The target is dicarbonyl L-xylulose reductase.

Target sequence: MDLGLAGRRALVTGAGKGIGRSTVQALQAAGASVVAVSRTRTDLDSLVRECPGVEPVCVDLGDWEATEKALGNVGPVDLLVNNAAVALLQPFLEVTKEACDTSFQVNFRAVIQVSQIVAKSMIARGVPGAIVNVSSQASQRALTNHSVYWQAPFLFTLLVPVQIRVNAVNPTVVMTPMGRTNWSDPHKAKVMLDRIPLGKFAEVENVVDTILFLLSDRSGMTTGSTVPVDGGFLAT

Starting minibinder sequence: SKEEERNRLVKELREVIDAVGSEDGELMIELIEYVVARAKFTDKQLDRMIKELNEMIAYFREELAAKRAS

Co-folded model of the target and the binder:
Amino acid sequence: MDLGLAGRRALVTGAGKGIGRSTVQALQAAGASVVAVSRTRTDLDSLVRECPGVEPVCVDLGDWEATEKALGNVGPVDLLVNNAAVALLQPFLEVTKEACDTSFQVNFRAVIQVSQIVAKSMIARGVPGAIVNVSSQASQRALTNHSVYWQAPFLFTLLVPVQIRVNAVNPTVVMTPMGRTNWSDPHKAKVMLDRIPLGKFAEVENVVDTILFLLSDRSGMTTGSTVPVDGGFLAT
Amino acid sequence: SKEEERNRLVKELREVIDAVGSEDGELMIELIEYVVARAKFTDKQLDRMIKELNEMIAYFREELAAKRAS
């Protein structure tokens, strides 16, 4: 099935590794132009070597002014993937509640800021657009008692009248290199796998395929959705 | 009208966000004001927006109360 992404221009945050990096590669393979945003220069350098033509933007999205400057000049974008990692400041197991709440606020501000920059451009040009937010099952539970979760549904409500679709992808365990390391213990893996009806962890391409579909016009009647890519985990 | 109620809530949200001094709130209300000025909302879209504006106002009022108590 042709997703019709050729000639479109996308911006992907968290593009240096994992799901974000693979999304950049898949978008370019589908004929899209891609702006790849990461805080890590060496990741972007390697990505550009693998995918010539990708436009790298090295910026820490926690820095409001740097983000405004870096993204204000990238030109028109009509597809956005928000994939910045939520727990950027500390290892998840060592994070205090206060540090976790602060990290989520900073990262969520980045999602809003990037979405604002991109959406204002779409609205000013009178063109339709699509936004896909990548979130995790763990962050979903941790954040539902605070502002971050209601802010994401609000982008959907706000942007539908201006023809911008907003959807989320909700993976559980994904076998990125970090995921393979974190779940390499067969006993730990078994406990989680027993809770997943399909009996296996998602691969990166499972998530990427859903992201591309939700960016594409093939999902033109899909907006305001949160799509689990979790082998049935949340359905139980 | 629902549009008039929405507009009142947007103004109220701006006022409470300004009182808190929230950087996150400022980003949100700025985008809200931008879209509201440029788009027409159906009645169902207004219903959803009114509900969500009330939720946001409640959130920032709690934040304001917590700030003043500290």
């Amino acid at each position: 099935m042709d997703l019709g992404l050729a000639g479109r221009r996308a911006l992907v945050t968290g593009a240096g590794k994992g799901i974000g990096r693979s999304t950049v590669q898949a978008l370019q393979a589908a004929g899209a132009s891609v702006v790849a945003v990461s805080r890590t220069r060496t990741d972007l350098d390697s990505l550009v070597r693998e995918c010539p033509g990708v436009e790298p933007v090295c910026v820490d999205l926690g820095d409001w002014e740097a983000t405004e400057k870096a993204l204000g000049n990238v030109g028109p974008v009509d597809l956005l993937v928000n994939n910045a990692a939520v727990a950027l400041l500390q290892p998840f197991l060592e994070v205090t509640k206060e540090a976790c709440d602060t990290s989520f606020q900073v990262n969520f501000r980045a999602v809003i800021q990037v979405s604002q920059i991109v959406a204002k451009s779409m609205i000013a040009r009178g063109v339709p657009g699509a936004i896909v937010n990548v979130s995790s099952q763990a962050s979903q539970r941790a954040l539902t008692n605070h502002s971050v979760y209601w802010q994401a549904p609000f982008l959907f409500t706000l942007l539908v009248p201006v023809q911008i679709r907003v959807n989320a992808v909700n993976p559980t365990v994904v076998m990125t290199p970090m995921g393979r390391t974190n779940w390499s213990d067969p006993h730990k893996a078994k406990v989680m796998l027993d809770r997943i009806p399909l009996g296996k962890f998602a691969e990166v391409e499972n998530v990427v395929d859903t992201i591309l579909f939700l960016l594409s016009d093939r999902s033109g009647m899909t907006t305001g959705s949160t799509v689990p890519v979790d082998g049935g985990f949340l359905a139980t | 009208s629902k549009e008039e109620e929405r507009n009142r809530l947007v103004k109220e949200l701006r006022e409470v966000i300004d009182a808190v001094g929230s950087e996150d709130g400022e980003l949100m209300i700025e985008l809200i004001e931008y879209v509201v000025a440029r788009a027409k909302f159906t009645d169902k879209q207004l219903d959803r927006m009114i509900k969500e504006l009330n939720e946001m106002i409640a959130y920032f009022r709690e934040e304001l109360a917590a700030k003043r108590a500290s």

All structures here are computed, and every effect on binding is a prediction rather than a measurement.

## Ile32Lys

The binder's Ile32Lys mutant shows poorer predicted binding. Ile32, in helix 2, rests against the target's Phe154 and Leu158. Lysine reaches the same pair, but the binder's Met56 loses its contact with Phe154. The likely cost is a charged group among hydrophobic residues, which cannot replace the water it sheds. The starting sequence remains the working design.

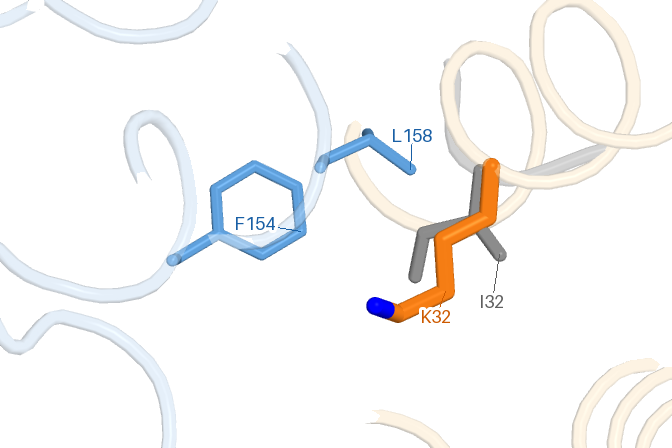
Ile32Lys beside target Phe154 and Leu158, with the old side chain in gray, the new one in orange and target residues in blue. Only one of the repeated predictions is pictured each time, with dashes for its possible hydrogen bonds; the text goes by what most predictions agree on, which may be fewer bonds.

## Glu23Asp

Checked in silico, Glu23Asp looks like a wash. Glu23, in binder helix 2, lies against the target's Arg109 and forms a salt bridge with it. Aspartate keeps the charge but is one methylene shorter, and only grazes the arginine. Losing the bridge at no clear cost suggests that it contributes little. The working design keeps Glu23.

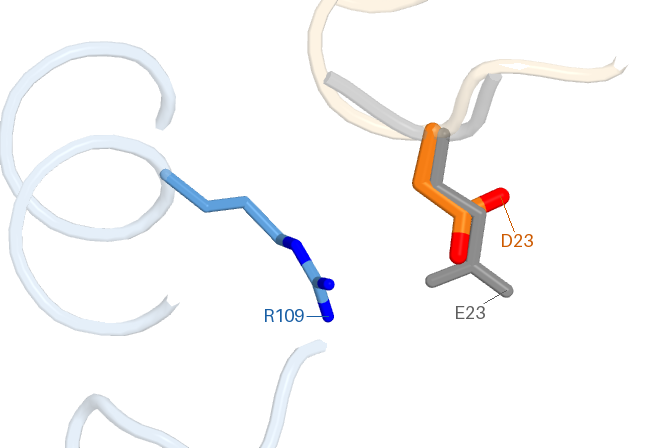
Glu23Asp beside target Arg109.

## Met56Ser

Introduced into this binder, Met56Ser is predicted to be neutral for binding. Met56, in helix 3, contacts the target's Trp150 and Phe154, whereas the small serine just brushes Phe154. The binder's Tyr59 also leaves Trp150 and gains a hydrogen bond to the backbone of target His146. That bond may offset the lost packing, or the methionine may simply matter little. Met56 stays.

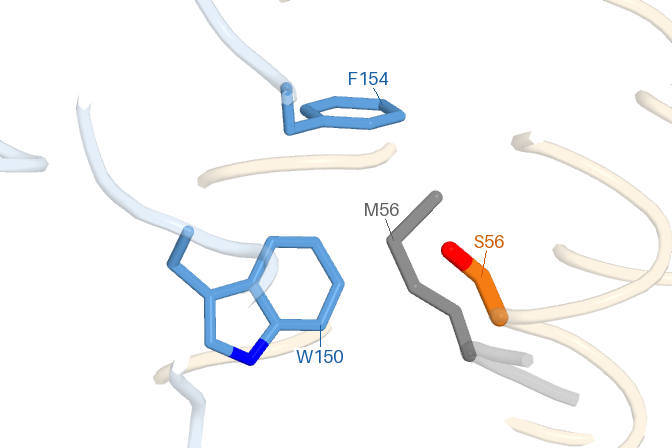
Met56Ser with target Trp150 and Phe154.

## Asp24Val

The Asp24Val mutant shows better modeled binding. Asp24, in binder helix 2, forms a salt bridge with the target's Arg109. Valine gives that up and instead sits against both Arg109 and target Phe108. An aromatic ring and the aliphatic stem of an arginine offer nonpolar surface, and covering it is probably worth more than pairing the charges. Val24 enters the working design.

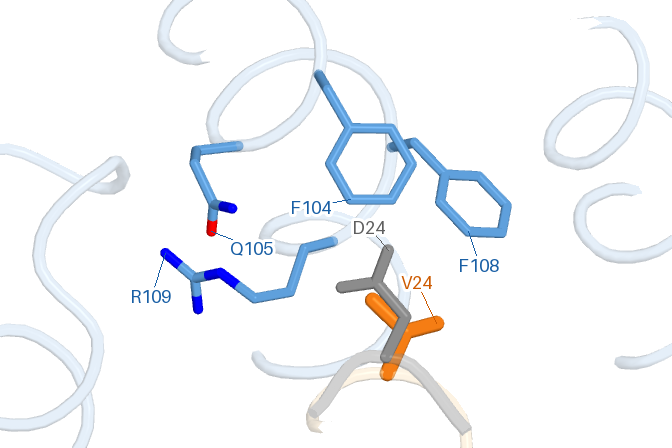
Asp24Val among target Phe104, Gln105, Phe108 and Arg109.

## Met28Glu

On computation, Met28Glu looks like a downgrade. In the working design, Met28 of helix 2 touches the target's Trp150 and Phe154, and glutamate keeps only Trp150. The binder's Leu27, Leu31 and Gln45 also lose contact with target Arg109, Phe154 and Pro161, respectively. Binder Glu52 gains a contact with Phe154 and a hydrogen bond to target Thr157, but these do not compensate. A carboxylate seems poorly suited to this aromatic patch, and Met28 is retained.

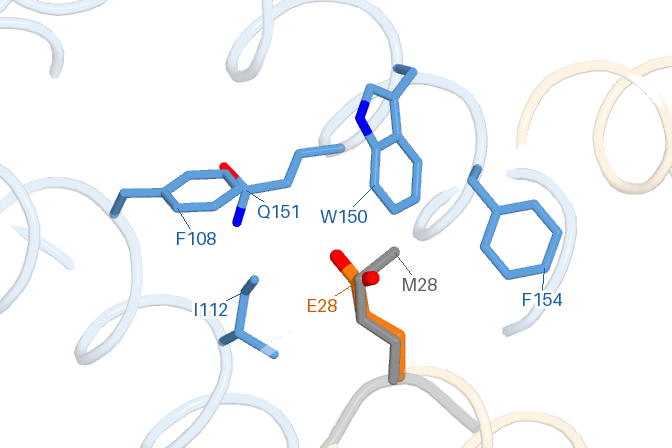
Met28Glu among target Phe108, Ile112, Trp150, Gln151 and Phe154.

## Tyr59Phe

In this binder, Tyr59Phe is expected to be a neutral change for binding. Tyr59, in helix 3, leans on the target's His146 and Trp150, and phenylalanine preserves both contacts. The mutation removes only the hydroxyl, which therefore appears dispensable. The working design keeps the tyrosine.

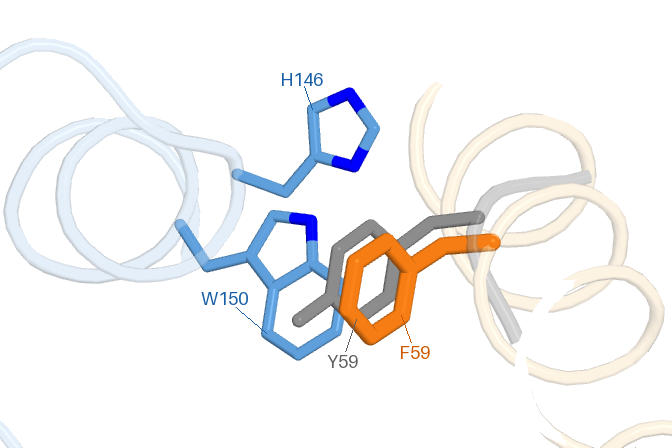
Tyr59Phe beside target His146 and Trp150.

## Tyr59Glu

The Tyr59Glu mutant shows essentially unchanged predicted binding. Glutamate gives up the ring's contacts with target His146 and Trp150 and makes only a glancing approach to target Val148. Together with the phenylalanine result, this suggests that binder position 59 adds little, even when its ring lies against the target. The mutation is not carried forward.

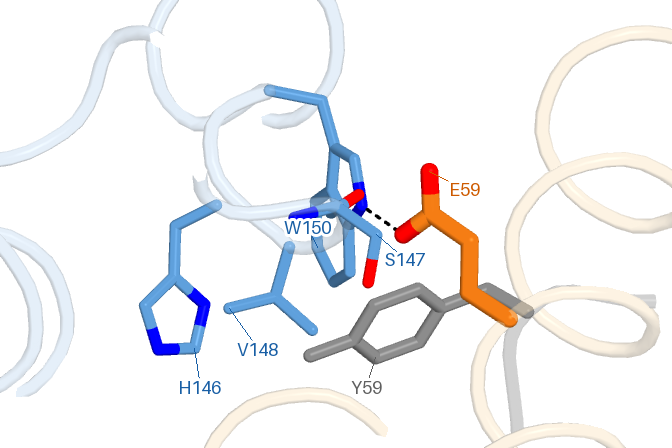
Tyr59Glu with target His146, Ser147, Val148 and Trp150.

## Arg48Gln

Modeled against the working design, Arg48Gln comes out about even. Arg48, in binder helix 3, lies along the target's Phe156 and Thr157, while glutamine reaches only Thr157. Binder Glu52 gains a hydrogen bond to Thr157, and binder Gln45 loses contact with target Pro161. Replacing the positive charge with a neutral amide brings no evident benefit, so the working design is unchanged.

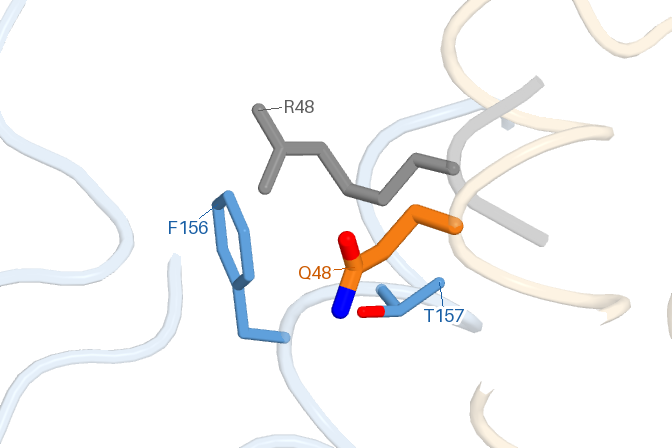
Arg48Gln beside target Phe156 and Thr157.

## Arg48Asp

Introduced at the same position, Arg48Asp is a predicted improvement for binding. Aspartate loses the arginine's contact with target Phe156 and scarcely reaches Thr157, so its own contacts do not explain the result. The gains lie nearby: binder Gln45 now meets target Val160, and binder Met49 meets target Thr157 and Leu158.

A shorter side chain may let this part of helix 3 settle against the target in a way that glutamine does not, although the negative charge could also contribute. Asp48 joins Val24 in the working design.

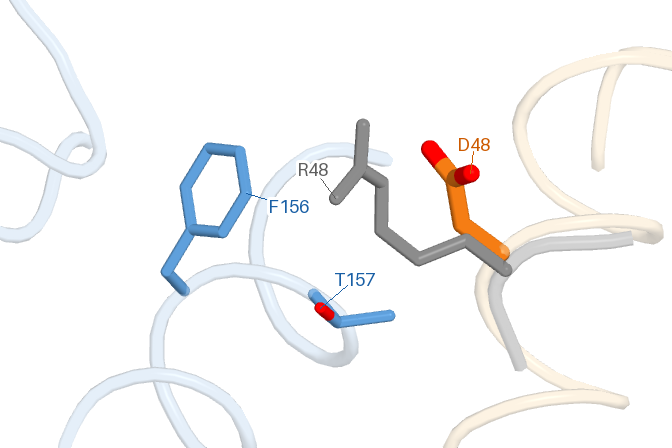
Arg48Asp beside target Phe156 and Thr157.

## Glu30Asp

The Glu30Asp mutant shows about the same computed binding. Glu30, in binder helix 2, forms a hydrogen bond with the target's Gln116 and a salt bridge with its Lys120. Aspartate maintains both despite its shorter reach, which probably explains the tie. A new contact between binder Ala39 and target Pro161 brings no clear advantage, and Glu30 stays.

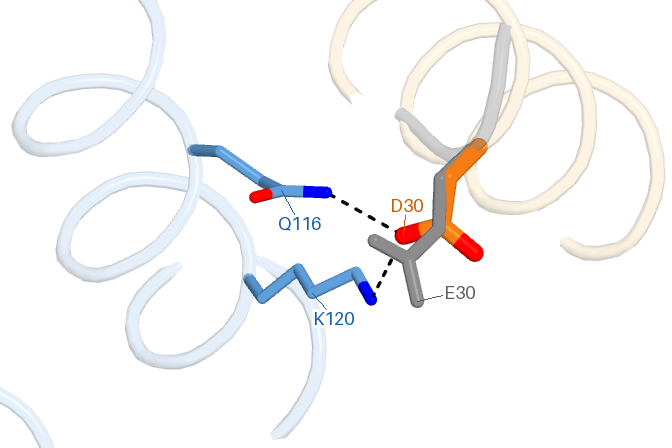
Glu30Asp with target Gln116 and Lys120.

## Ile32Phe

Checked in silico, Ile32Phe looks like a step down for the binder. Isoleucine touches both Phe154 and Leu158 of the target, but phenylalanine retains only Leu158. Binder Leu27, Gln45 and Met49 also part from target Arg109, Val160 and Thr157, respectively, while binder Phe60 picks up target Trp150. The rigid ring may fit badly enough to disturb both helices, so hydrophobicity alone seems insufficient here. The working design keeps Ile32.

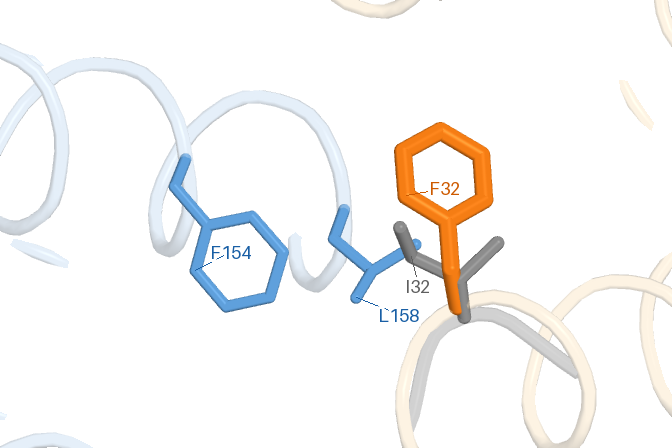
Ile32Phe beside target Phe154 and Leu158.

## Phe41Asp

In this binder, Phe41Asp is a predicted setback for binding. Phe41 sits in the loop between helices 2 and 3, against the target's Pro161. Aspartate still touches the proline, but a carboxylate is probably a poor substitute for an aromatic face against that nonpolar ring. Farther away, target Arg109 gains a salt bridge with binder Glu23 and loses contact with binder Leu27. Phe41 is retained.

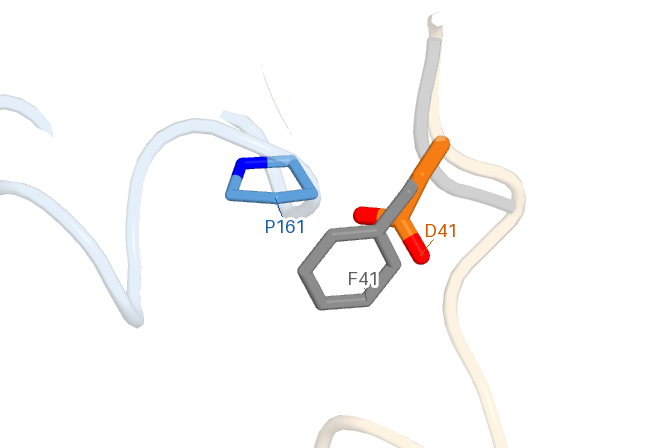
Phe41Asp beside target Pro161.

## Glu52Leu

The Glu52Leu mutant shows stronger predicted binding. In the working design, Glu52 of helix 3 contacts the target's Pro153 and Thr157. Leucine keeps Thr157 and trades Pro153 for target Trp150 and Phe154, while binder Ala39 comes into contact with target Pro161. The gain plausibly comes from covering two aromatic rings with a nonpolar side chain and removing a charge from their vicinity. Leu52 is carried forward with Val24 and Asp48.

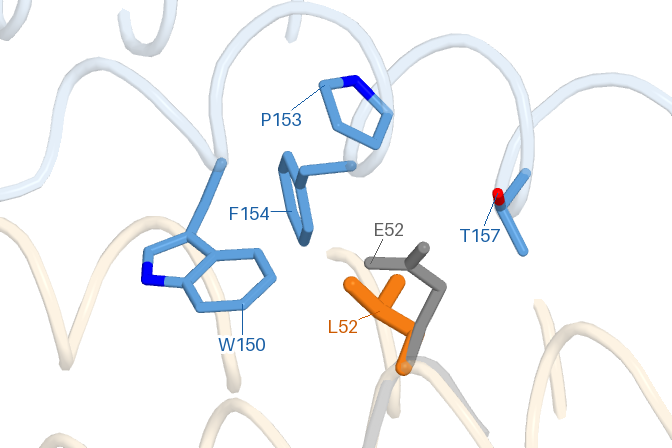
Glu52Leu among target Trp150, Pro153, Phe154 and Thr157.

## Glu23Asp revisited

Computed on the current working design, Glu23Asp again looks like a wash. Binder Glu23 now rests against the target's Trp64 rather than Arg109, and aspartate does likewise. Similar outcomes in two settings suggest that the length of this acidic side chain hardly matters. Glu23 remains.

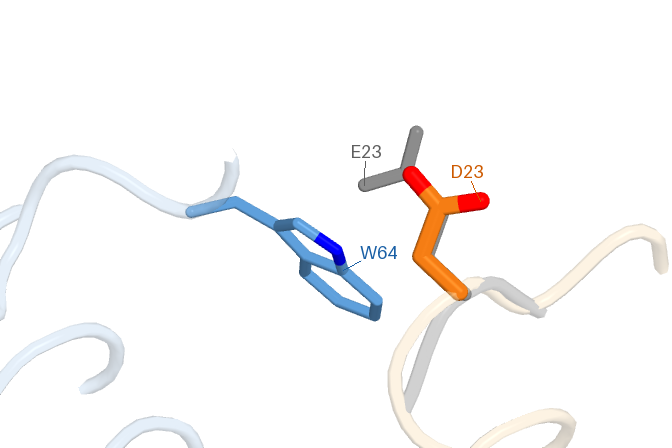
Glu23Asp beside target Trp64.

## Ile32Trp

Introduced into the working design, Ile32Trp is a setback for modeled binding. Tryptophan keeps the isoleucine's contacts with target Phe154 and Leu158, and binder Leu52 gains one with target Pro153. However, binder Ala39, Gln45 and Met49 lose their respective contacts with target Pro161, Val160 and Leu158. As with phenylalanine, the extra bulk may hold neighboring parts of the binder away from the target. Ile32 stays.

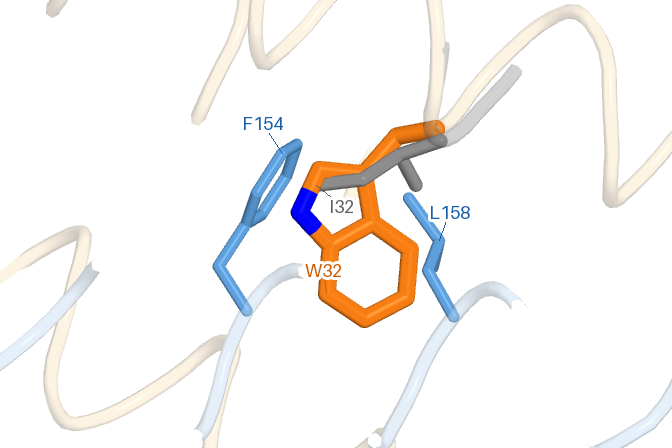
Ile32Trp beside target Phe154 and Leu158.

## The resulting design

The best design of the series combines Asp24Val, Arg48Asp and Glu52Leu. Its predicted binding is far better than that of the starting sequence, and its interface is modeled with confidence.

Final sequence: SKEEERNRLVKELREVIDAVGSEVGELMIELIEYVVARAKFTDKQLDDMIKLLNEMIAYFREELAAKRAS

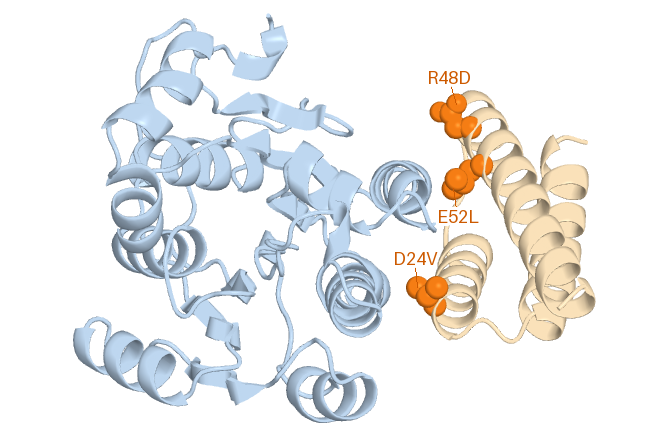
The whole final complex, with the target in pale blue, the binder in pale orange and the side chains that differ from the start as orange spheres.

## What this target wants

The predictions favor well-fitting nonpolar side chains over the target's Trp150, Phe154 and Leu158. The binder covers this patch with Met28, Ile32 and Leu52, and a charged residue fares worse at each position. Shape also appears to matter at position 32, where isoleucine outperforms both larger aromatics tried. Beyond that patch, the models prefer valine at binder position 24, against target Phe104, Phe108 and Arg109, and phenylalanine at binder position 41, against target Pro161. At binder position 48 they favor the short aspartate over arginine or glutamine, possibly because it lets its neighbors engage.

Binder Leu27, Leu31, Tyr34, Val35 and Met49 add further packing, but none is varied, so their individual worth is unknown. Either acid at binder position 30 pairs with target Gln116 and Lys120, and binder positions 23, 56 and 59 tolerate the substitutions tried.

The predictions argue against placing charges on the target's hydrophobic patches, putting a bulky ring at binder position 32, and keeping a salt bridge to target Arg109 at the expense of nonpolar contact.